# Fitting a nanobody to a strand and its neighbouring loops

A proline stands where an aspartate–glycine loop gives way to a strand on the surface of the target, a bacterial dinitrogenase iron-molybdenum cofactor biosynthesis domain-containing protein. The binder is a nanobody of 113 residues. Every structure and effect described here is computed, and none comes from a binding experiment.

Target sequence: MKIAVATTDKITVNEHFGRTENFSIFVITSDGPVKVEEVGVEPLSTGNKNHPFDKERFQSIAEALKGCERVYVTKIGERPAAELKKIGIEPVVSQGEISSIGPEI

Starting nanobody: EVQLVESGGGVVQPGGSLRLSCVASRIPFSKTAMAWYRQTPGNQRDWLATIISDGTTYYADSVKGRFTVSRDNAKNTVYLQMNSLRPEDTALYYCRDSKDNYWGQGTLVTVSS

Modelled complex:
């Protein structure tokens, strides 16, 4: 099982889906989550609350997350969450340690 | 307290090889996944390779085929064999365990003609 995590400290889930510039990619193993990839993204949000949903930025993020079953973030908007679900990626809201992530939600 | 000590860095010409070592202490090493990262000035640390307790390995695309991670559980040591080195491999190289937030001090690799 492959998952993506929005993290800047590489220890906790600590970034908002729309603001993160990076995703760390893990595989869930018997040793726990194991880092297997790092992907950079342009943030979905520009900081302008009135900006419409940016389909091109979302598509770029979705390609970077290809093959992930879940994405762990501290927060995510309803539209991006719905779009992730359409492509088979479950958004999981968390603020916990990455090492605690297991095969079940 | 966990300690991670990297060694084996140095200056090498392009196309050359180096073998890095990382000795870990005060962790259950034989049951712990280990990883290698590198960092250039002004940039975040880049993940390179992971080896899990059963010997399974994962590599970043930038190093796949050139770098090999291995472990010796009797010596609590993880290795990075670096072949076909390029100038862009110049960096400070770190090891890390997969569960803790400890980093070693790093070992410098310089690839220069």
């Amino acid at each position: 099982m492959k998952i993506a995590v929005a993290t800047t400290d590489k220890i906790t889930v600590n970034e908002h889906f729309g603001r993160t510039e990076n995703f760390s990619i893990f595989v869930i193993t018997s040793d726990g989550p194991v880092k297997v990839e790092e992907v950079g993204v342009e943030p979905l949000s520009t900081g302008n609350k009135n900006h419409p949903f940016d389909k091109e930025r979302f598509q770029s993020i979705a390609e970077a997350l290809k093959g992930c079953e879940r994405v762990y973030v501290t927060k995510i908007g309803e539209r991006p969450a719905a779009e992730l679900k359409k492509i088979g990626i479950e958004p999981v809201v968390s603020q916990g340690e990455i090492s605690s992530i297991g095969p079940e939600i | 307290e966990v300690q991670l000590v990297e060694s084996g860095g140095g200056v090498v010409q392009p196309g050359g090889s180096l073998r890095l070592s990382c000795v870990a202490s005060r962790i259950p090493f034989s049951k712990t996944a280990m990883a290698w990262y590198r960092q250039t000035p002004g940039n975040q640390r880049d993940w390179l390779a992971t080896i899990i307790s059963d010997g399974t390995t994962y590599y970043a695309d930038s190093v796949k085929g050139r770098f090999t991670v291995s472990r010796d559980n009797a010596k609590n040591t993880v290795y990075l064999q670096m072949n076909s080195l390029r100038p862009e491999d110049t960096a400070l190289y770190y090891c890390r365990d997969s569960k803790d937030n400890y980093w070693g001090q790093g070992t410098l690799v310089t690839v220069s003609s």

Numbering runs sequentially along each chain, without an antibody scheme. Target residues are always labelled as such, and all others are the binder's. Each candidate is compared with the parent, the best design so far, which stays unchanged unless a substitution is carried forward.

## The binding loops

Candidate 1 has asparagine in place of Tyr58, in CDR2. The starting nanobody has no reliable pose on the target, so the tyrosine's partners are unknown. Would ordering this candidate be expected to give a better binder?

Result: No, a worse binder is predicted. Its placement is also uncertain, so contacts cannot explain the decline.

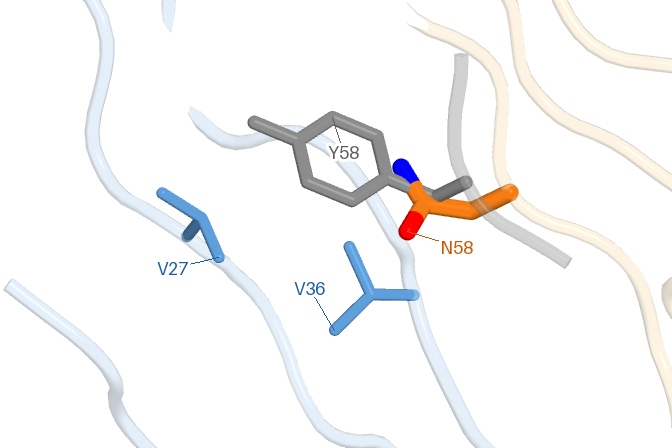
Asparagine (orange) in place of Tyr58 (gray), with target Val27 and Val36 in blue. In every panel, a dashed line is a polar contact in that particular model; the text counts only contacts that most of the models share.

Candidate 2 puts arginine in place of Ala33, a CDR1 residue with no assignable contacts. Is predicted binding weaker or stronger?

Result: Weaker. The pose stays unresolved, though a long, charged side chain may be unwelcome here.

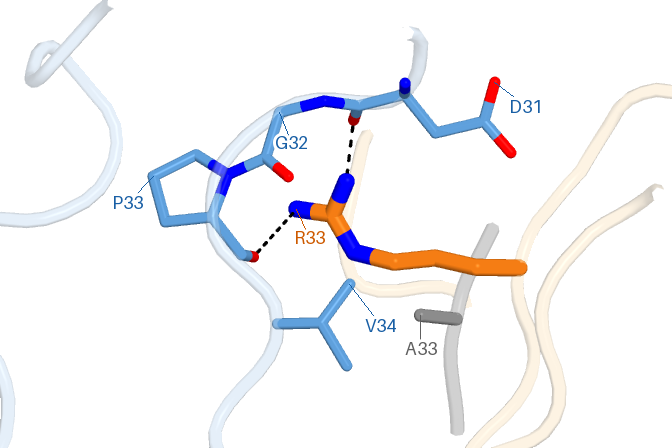
Arginine in place of Ala33, with target Asp31, Gly32, Pro33 and Val34.

Candidate 3 has alanine in place of Thr32 in CDR1, whose partners are likewise unknown. Is it predicted to bind less well than the parent?

Result: No, about as well. Trimming this side chain leaves the docking unsettled.

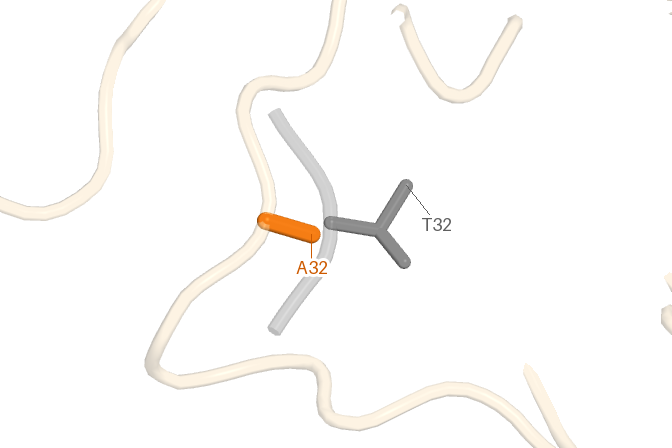
Alanine in place of Thr32, with no target residue near enough to draw.

Candidate 4 puts arginine in place of Ser53, a CDR2 residue without known contacts. Would this be worth keeping for binding?

Result: Not especially; predicted binding barely changes. No dependable pose emerges with the added charge.

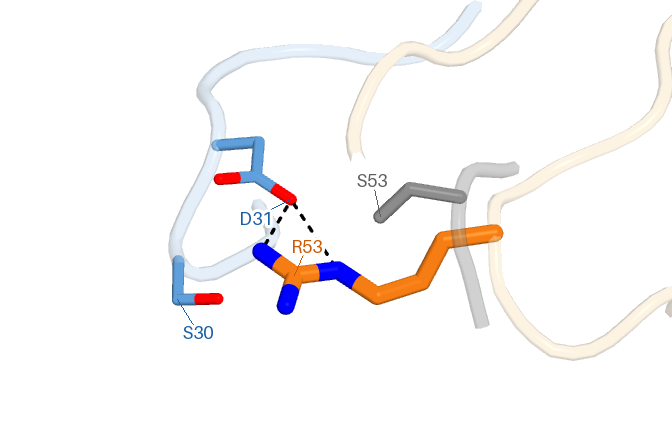
Arginine in place of Ser53, with target Ser30 and Asp31.

Candidate 5 has proline in place of Arg96 in CDR3, which has no established partner. Does the modelled variant bind less or more avidly?

Result: About equally avidly. Neither design can be placed with confidence, so the tie says little about the arginine's role in a formed interface.

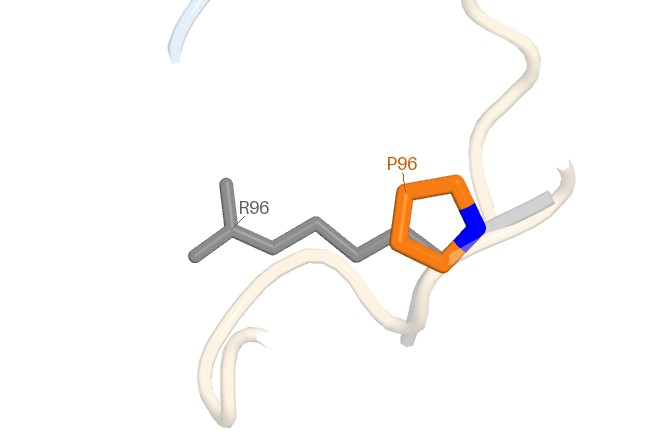
Proline in place of Arg96, with the parent overlaid on the new pose and no target residue in range.

## Facing the target's strand

Candidate 6 puts isoleucine in place of Ala33, whose contacts are undefined. Would ordering it be expected to give a better binder?

Result: Yes, a better binder is predicted, and it becomes the parent. A credible pose appears, with Ile33 resting against target Asp31 and Val34. The branched hydrocarbon probably covers nonpolar surface on the valine that alanine cannot reach.

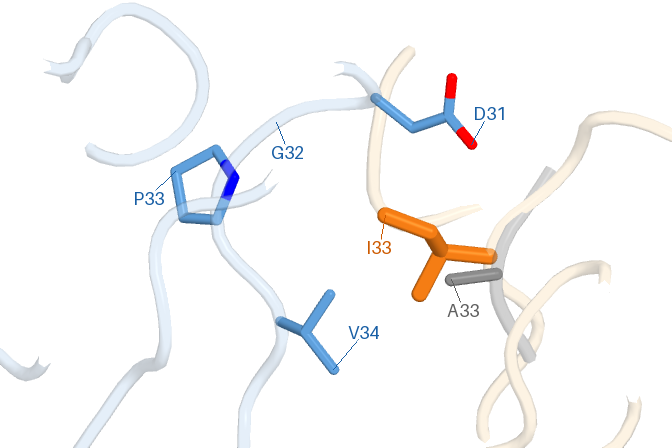
Isoleucine in place of Ala33, with target Asp31, Gly32, Pro33 and Val34.

Candidate 7 has histidine in place of Tyr58, which now lies against target Val34 and Val36. Is computed binding weaker or stronger?

Result: Weaker, and the pose becomes uncertain. Histidine's smaller, more polar ring is probably a poorer cover for the valines.

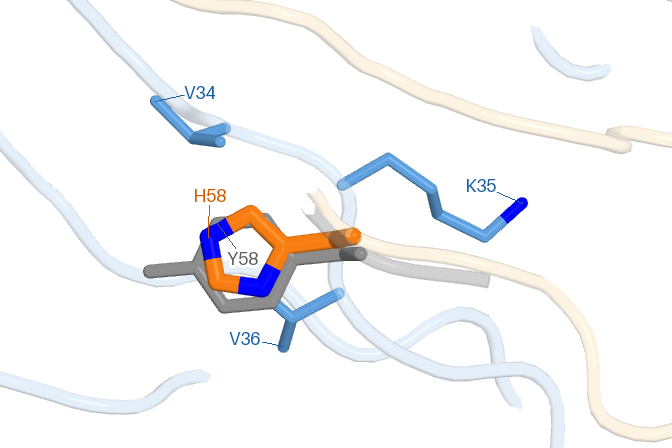
Histidine in place of Tyr58, with target Val34, Lys35 and Val36.

Candidate 8 puts glutamine in place of Ile33, the residue touching target Asp31 and Val34. Is it predicted to bind less well than the parent?

Result: Yes, less well. The docking loses definition, which suggests that this position needs nonpolar character as well as size.

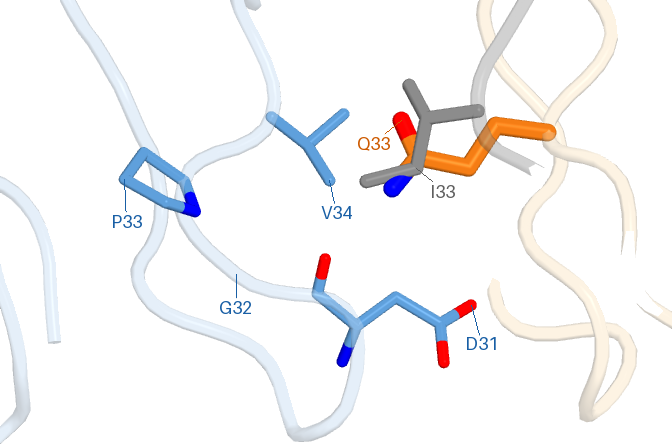
Glutamine in place of Ile33, with target Asp31, Gly32, Pro33 and Val34.

Candidate 9 has aspartate in place of Tyr58, whose ring meets target Val34 and Val36. Would this be worth keeping?

Result: No, predicted binding declines sharply, and no reliable pose remains. The likely cost is twofold: the ring is gone, and a charge that prefers water would face nonpolar side chains.

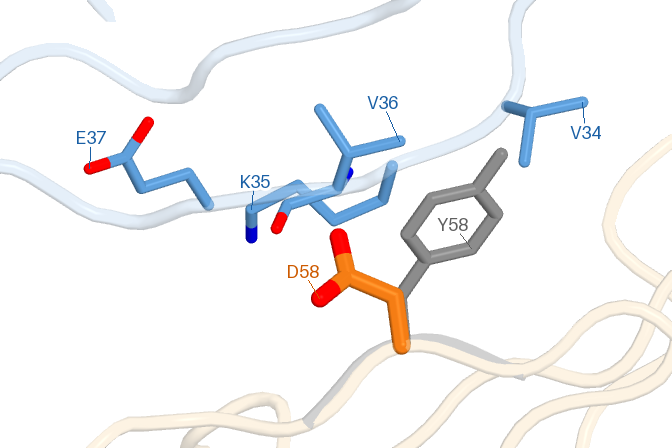
Aspartate in place of Tyr58, overlaid on the parent's pose, with target Val34, Lys35, Val36 and Glu37.

## Beside the target's loops

Candidate 10 puts glutamine in place of Asn101, a CDR3 residue leaning on target Ile11. Is the variant expected to bind less or more avidly?

Result: Far less avidly, with no trustworthy placement. The longer amide may fit poorly, but the contacts do not explain so large an effect from one methylene group.

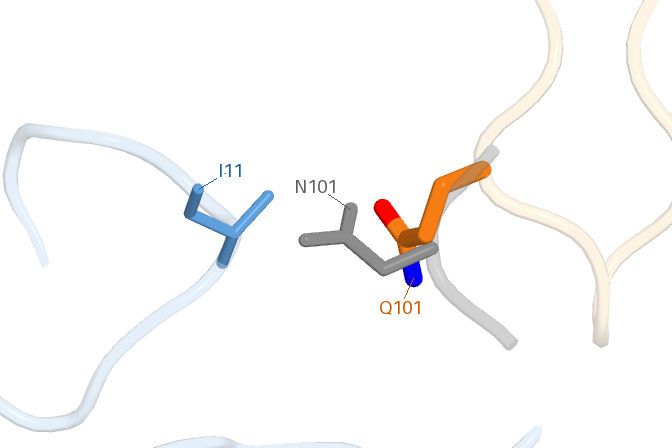
Glutamine in place of Asn101, with target Ile11.

Candidate 11 has serine in place of Lys31, a CDR1 residue that only grazes target Asp31. Would ordering it be expected to give a better binder?

Result: No, a worse one is predicted, and its pose is unclear. Serine may leave the loop less well ordered; the lysine's faint contact offers little explanation.

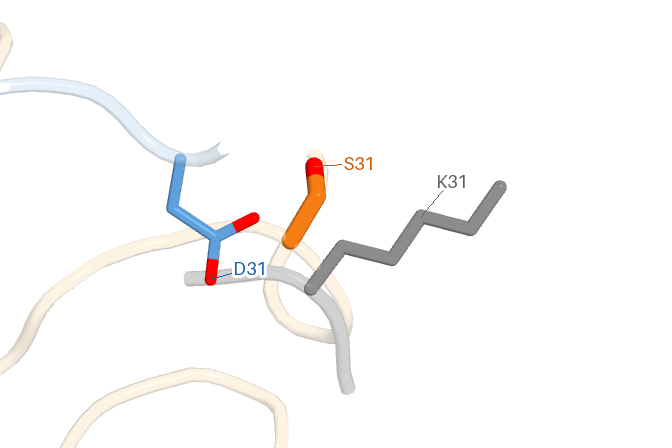
Serine in place of Lys31, with target Asp31.

Candidate 12 puts tyrosine in place of Ser98, which sits in CDR3 and just brushes target Ser99. Is modelled binding weaker or stronger?

Result: Much weaker. The nanobody no longer settles on the target, perhaps because a bulky ring cannot fit where serine does.

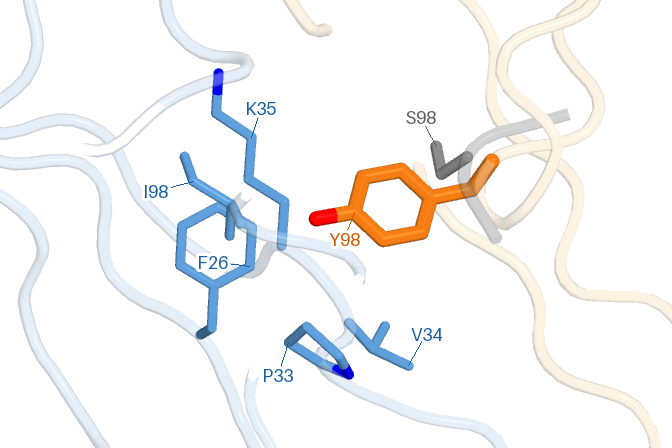
Tyrosine in place of Ser98, with target Phe26, Pro33, Val34, Lys35 and Ile98.

Candidate 13 has proline in place of Lys31, with its marginal contact to target Asp31. Is it predicted to bind less well than the parent?

Result: No, it is predicted to bind far better and becomes the parent, retaining Ile33. Pro31 makes no lasting target contact, but neighbouring Thr32 now rests on target Asp31. Since serine here does harm, removing the lysine is unlikely to be the explanation. Proline restricts the backbone and plausibly holds CDR1 in a shape that suits the target.

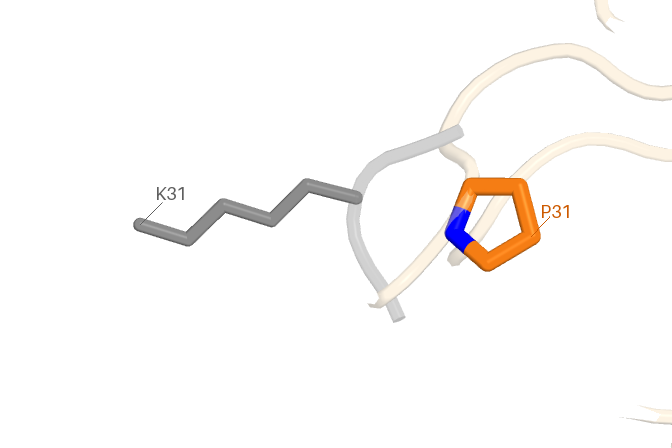
Proline in place of Lys31, with the parent overlaid on the new pose and no target residue in range.

## Across the binding face

Candidate 14 puts tryptophan in place of Ile33, still in contact with target Asp31 and Val34. Would this be worth keeping?

Result: No, predicted binding declines. Trp33 lies along target Pro33, Val34 and Lys35 and hydrogen-bonds to that proline's backbone. Thr50 gains contact with target Lys35, while hydrogen bonds form from Gln44 to target Lys10 and from Asn101 to target Glu97. However, position 33 leaves target Asp31, and Tyr58 loses target Val34. The large ring may shift the binder away from packing that matters more than these additions.

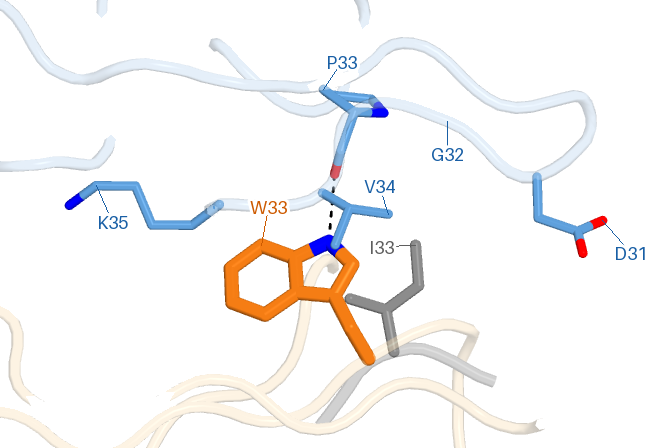
Tryptophan in place of Ile33, with target residues Asp31 through Lys35.

Candidate 15 has lysine in place of Asn101, which in this parent only skims target Ile11 and Glu97. Is it expected to bind less or more avidly?

Result: More avidly, and the substitution is carried forward. Lys101 lies against target Glu97 and forms a salt bridge with it. Ile33 also gains target Gly32, and Gln44 hydrogen-bonds to target Lys10. Glutamine fares badly here in an earlier parent, so the benefit probably depends on the positive charge and not on length alone.

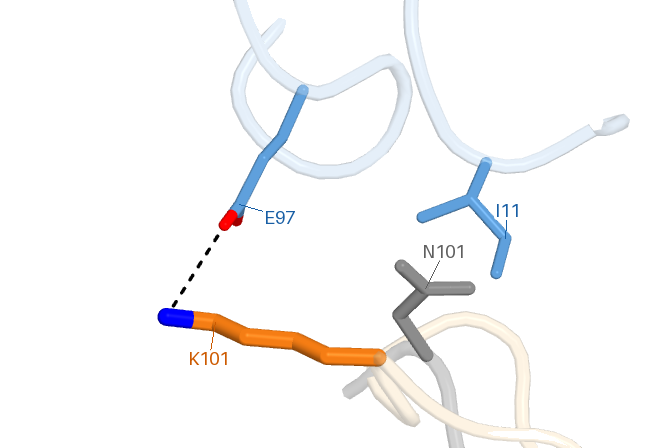
Lysine in place of Asn101, with the parent overlaid on the new pose, beside target Ile11 and Glu97.

Candidate 16 puts tryptophan in place of Tyr58, over target Val34 and Val36. Would ordering it be expected to give a better binder?

Result: No, an equivalent binder is predicted, so tyrosine stays. Trp58 covers the same valines. Together with the asparagine, histidine and aspartate results, this suggests that a broad aromatic surface is what counts.

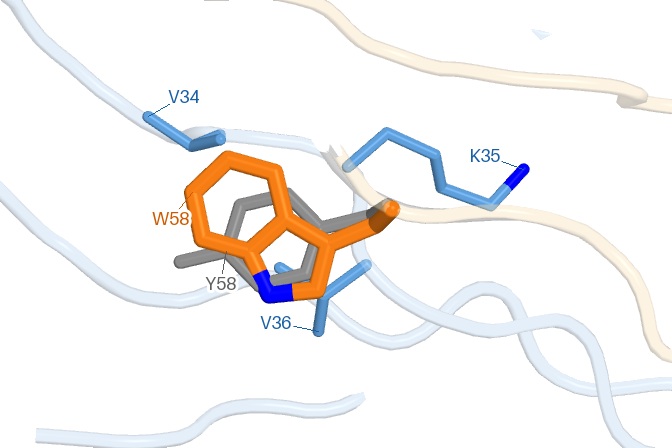
Tryptophan in place of Tyr58, with target Val34, Lys35 and Val36.

## Along CDR1 and CDR3

Candidate 17 has serine in place of Phe29, a CDR1 residue without a consistent target partner. Is it predicted to bind less well than the parent?

Result: No, about as well. Ser29 also stays clear of the target. Ile33 loses its contact with target Gly32, which appears to matter little.

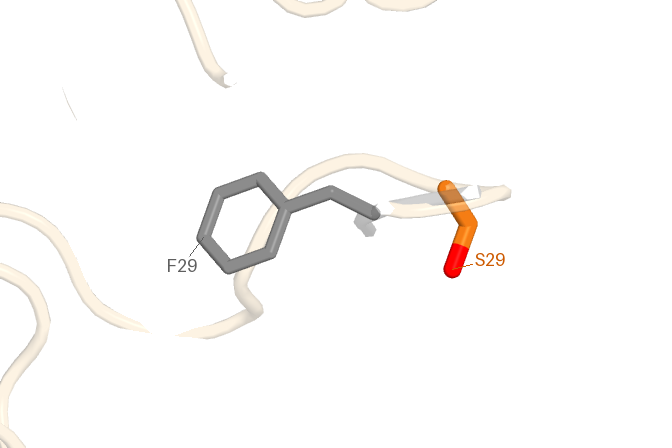
Serine in place of Phe29, with no target residue near enough to draw.

Candidate 18 puts arginine in place of Ser30, another CDR1 residue with no persistent target contact. Would this be worth keeping?

Result: Not especially; computed binding hardly moves. The arginine finds no steady partner either and probably remains in solvent.

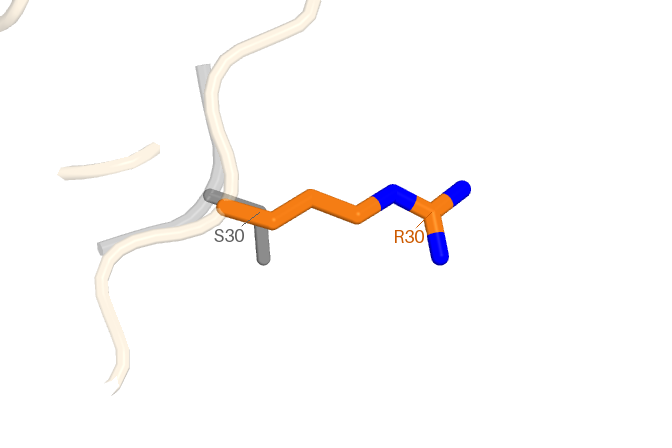
Arginine in place of Ser30, with no target residue near enough to draw.

Candidate 19 has asparagine in place of Asp100, a CDR3 residue in slight contact with target Ile11. Is it expected to bind less or more avidly?

Result: Far less avidly. Asn100 has no stable target contact, and the salt bridge from Lys101 to target Glu97 disappears. Gln44 loses its hydrogen bond to target Lys10, and Ile33 loses target Gly32. A new salt bridge from Lys99 to target Asp31 does not compensate. Sitting between two lysines, the aspartate may use its negative charge to organise CDR3.

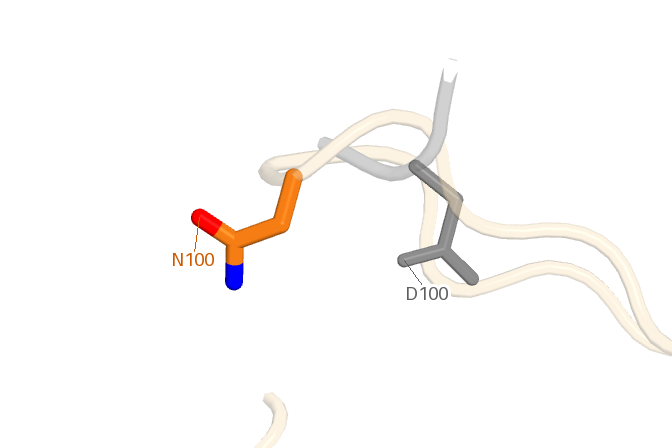
Asparagine in place of Asp100, with the parent overlaid on the new pose and no target residue in range.

## The whole interface

The best design overall is candidate 15, with proline in place of Lys31, isoleucine in place of Ala33 and lysine in place of Asn101. It is predicted to bind far better than the starting nanobody, through a confidently modelled interface.

Final nanobody: EVQLVESGGGVVQPGGSLRLSCVASRIPFSPTIMAWYRQTPGNQRDWLATIISDGTTYYADSVKGRFTVSRDNAKNTVYLQMNSLRPEDTALYYCRDSKDKYWGQGTLVTVSS

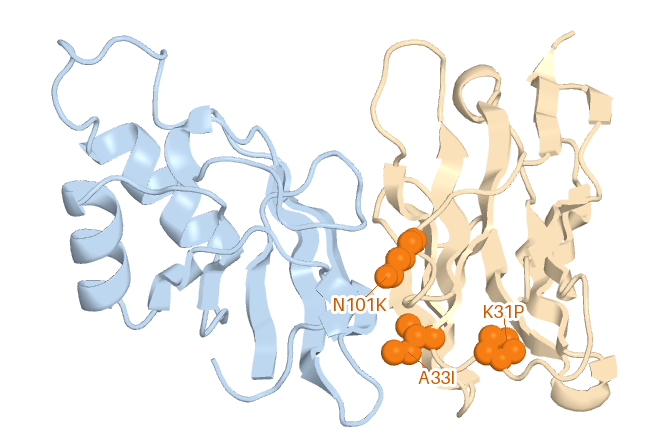
The final complex, with the target pale blue, the binder pale orange and the side chains that differ from the start as orange spheres.

The predictions favor nonpolar cover for the target's strand at Val34 and Val36. Isoleucine is the best residue tried at binder position 33, and either tyrosine or tryptophan serves at 58. Ile52 also touches target Val34, Trp47 spans target Lys35 to Glu37, and Thr50 hydrogen-bonds to the backbone of target Lys35, although no candidate tests these positions.

Around the target's loops, the predictions favor lysine at binder position 101, opposite target Glu97. Framework residues Tyr37, Gln44 and Trp103, along with Arg96, meet the loop bearing target Thr8, Lys10 and Ile11, while Thr32 meets target Asp31. Pro31 and Asp100 are favored despite little direct contact, probably because they shape the binder's loops.

The substitutions to avoid, on these predictions, are arginine, glutamine or tryptophan at binder position 33, smaller polar or charged side chains at 58, serine at 31, a bulky tyrosine at 98, glutamine at 101, and a neutral amide at 100.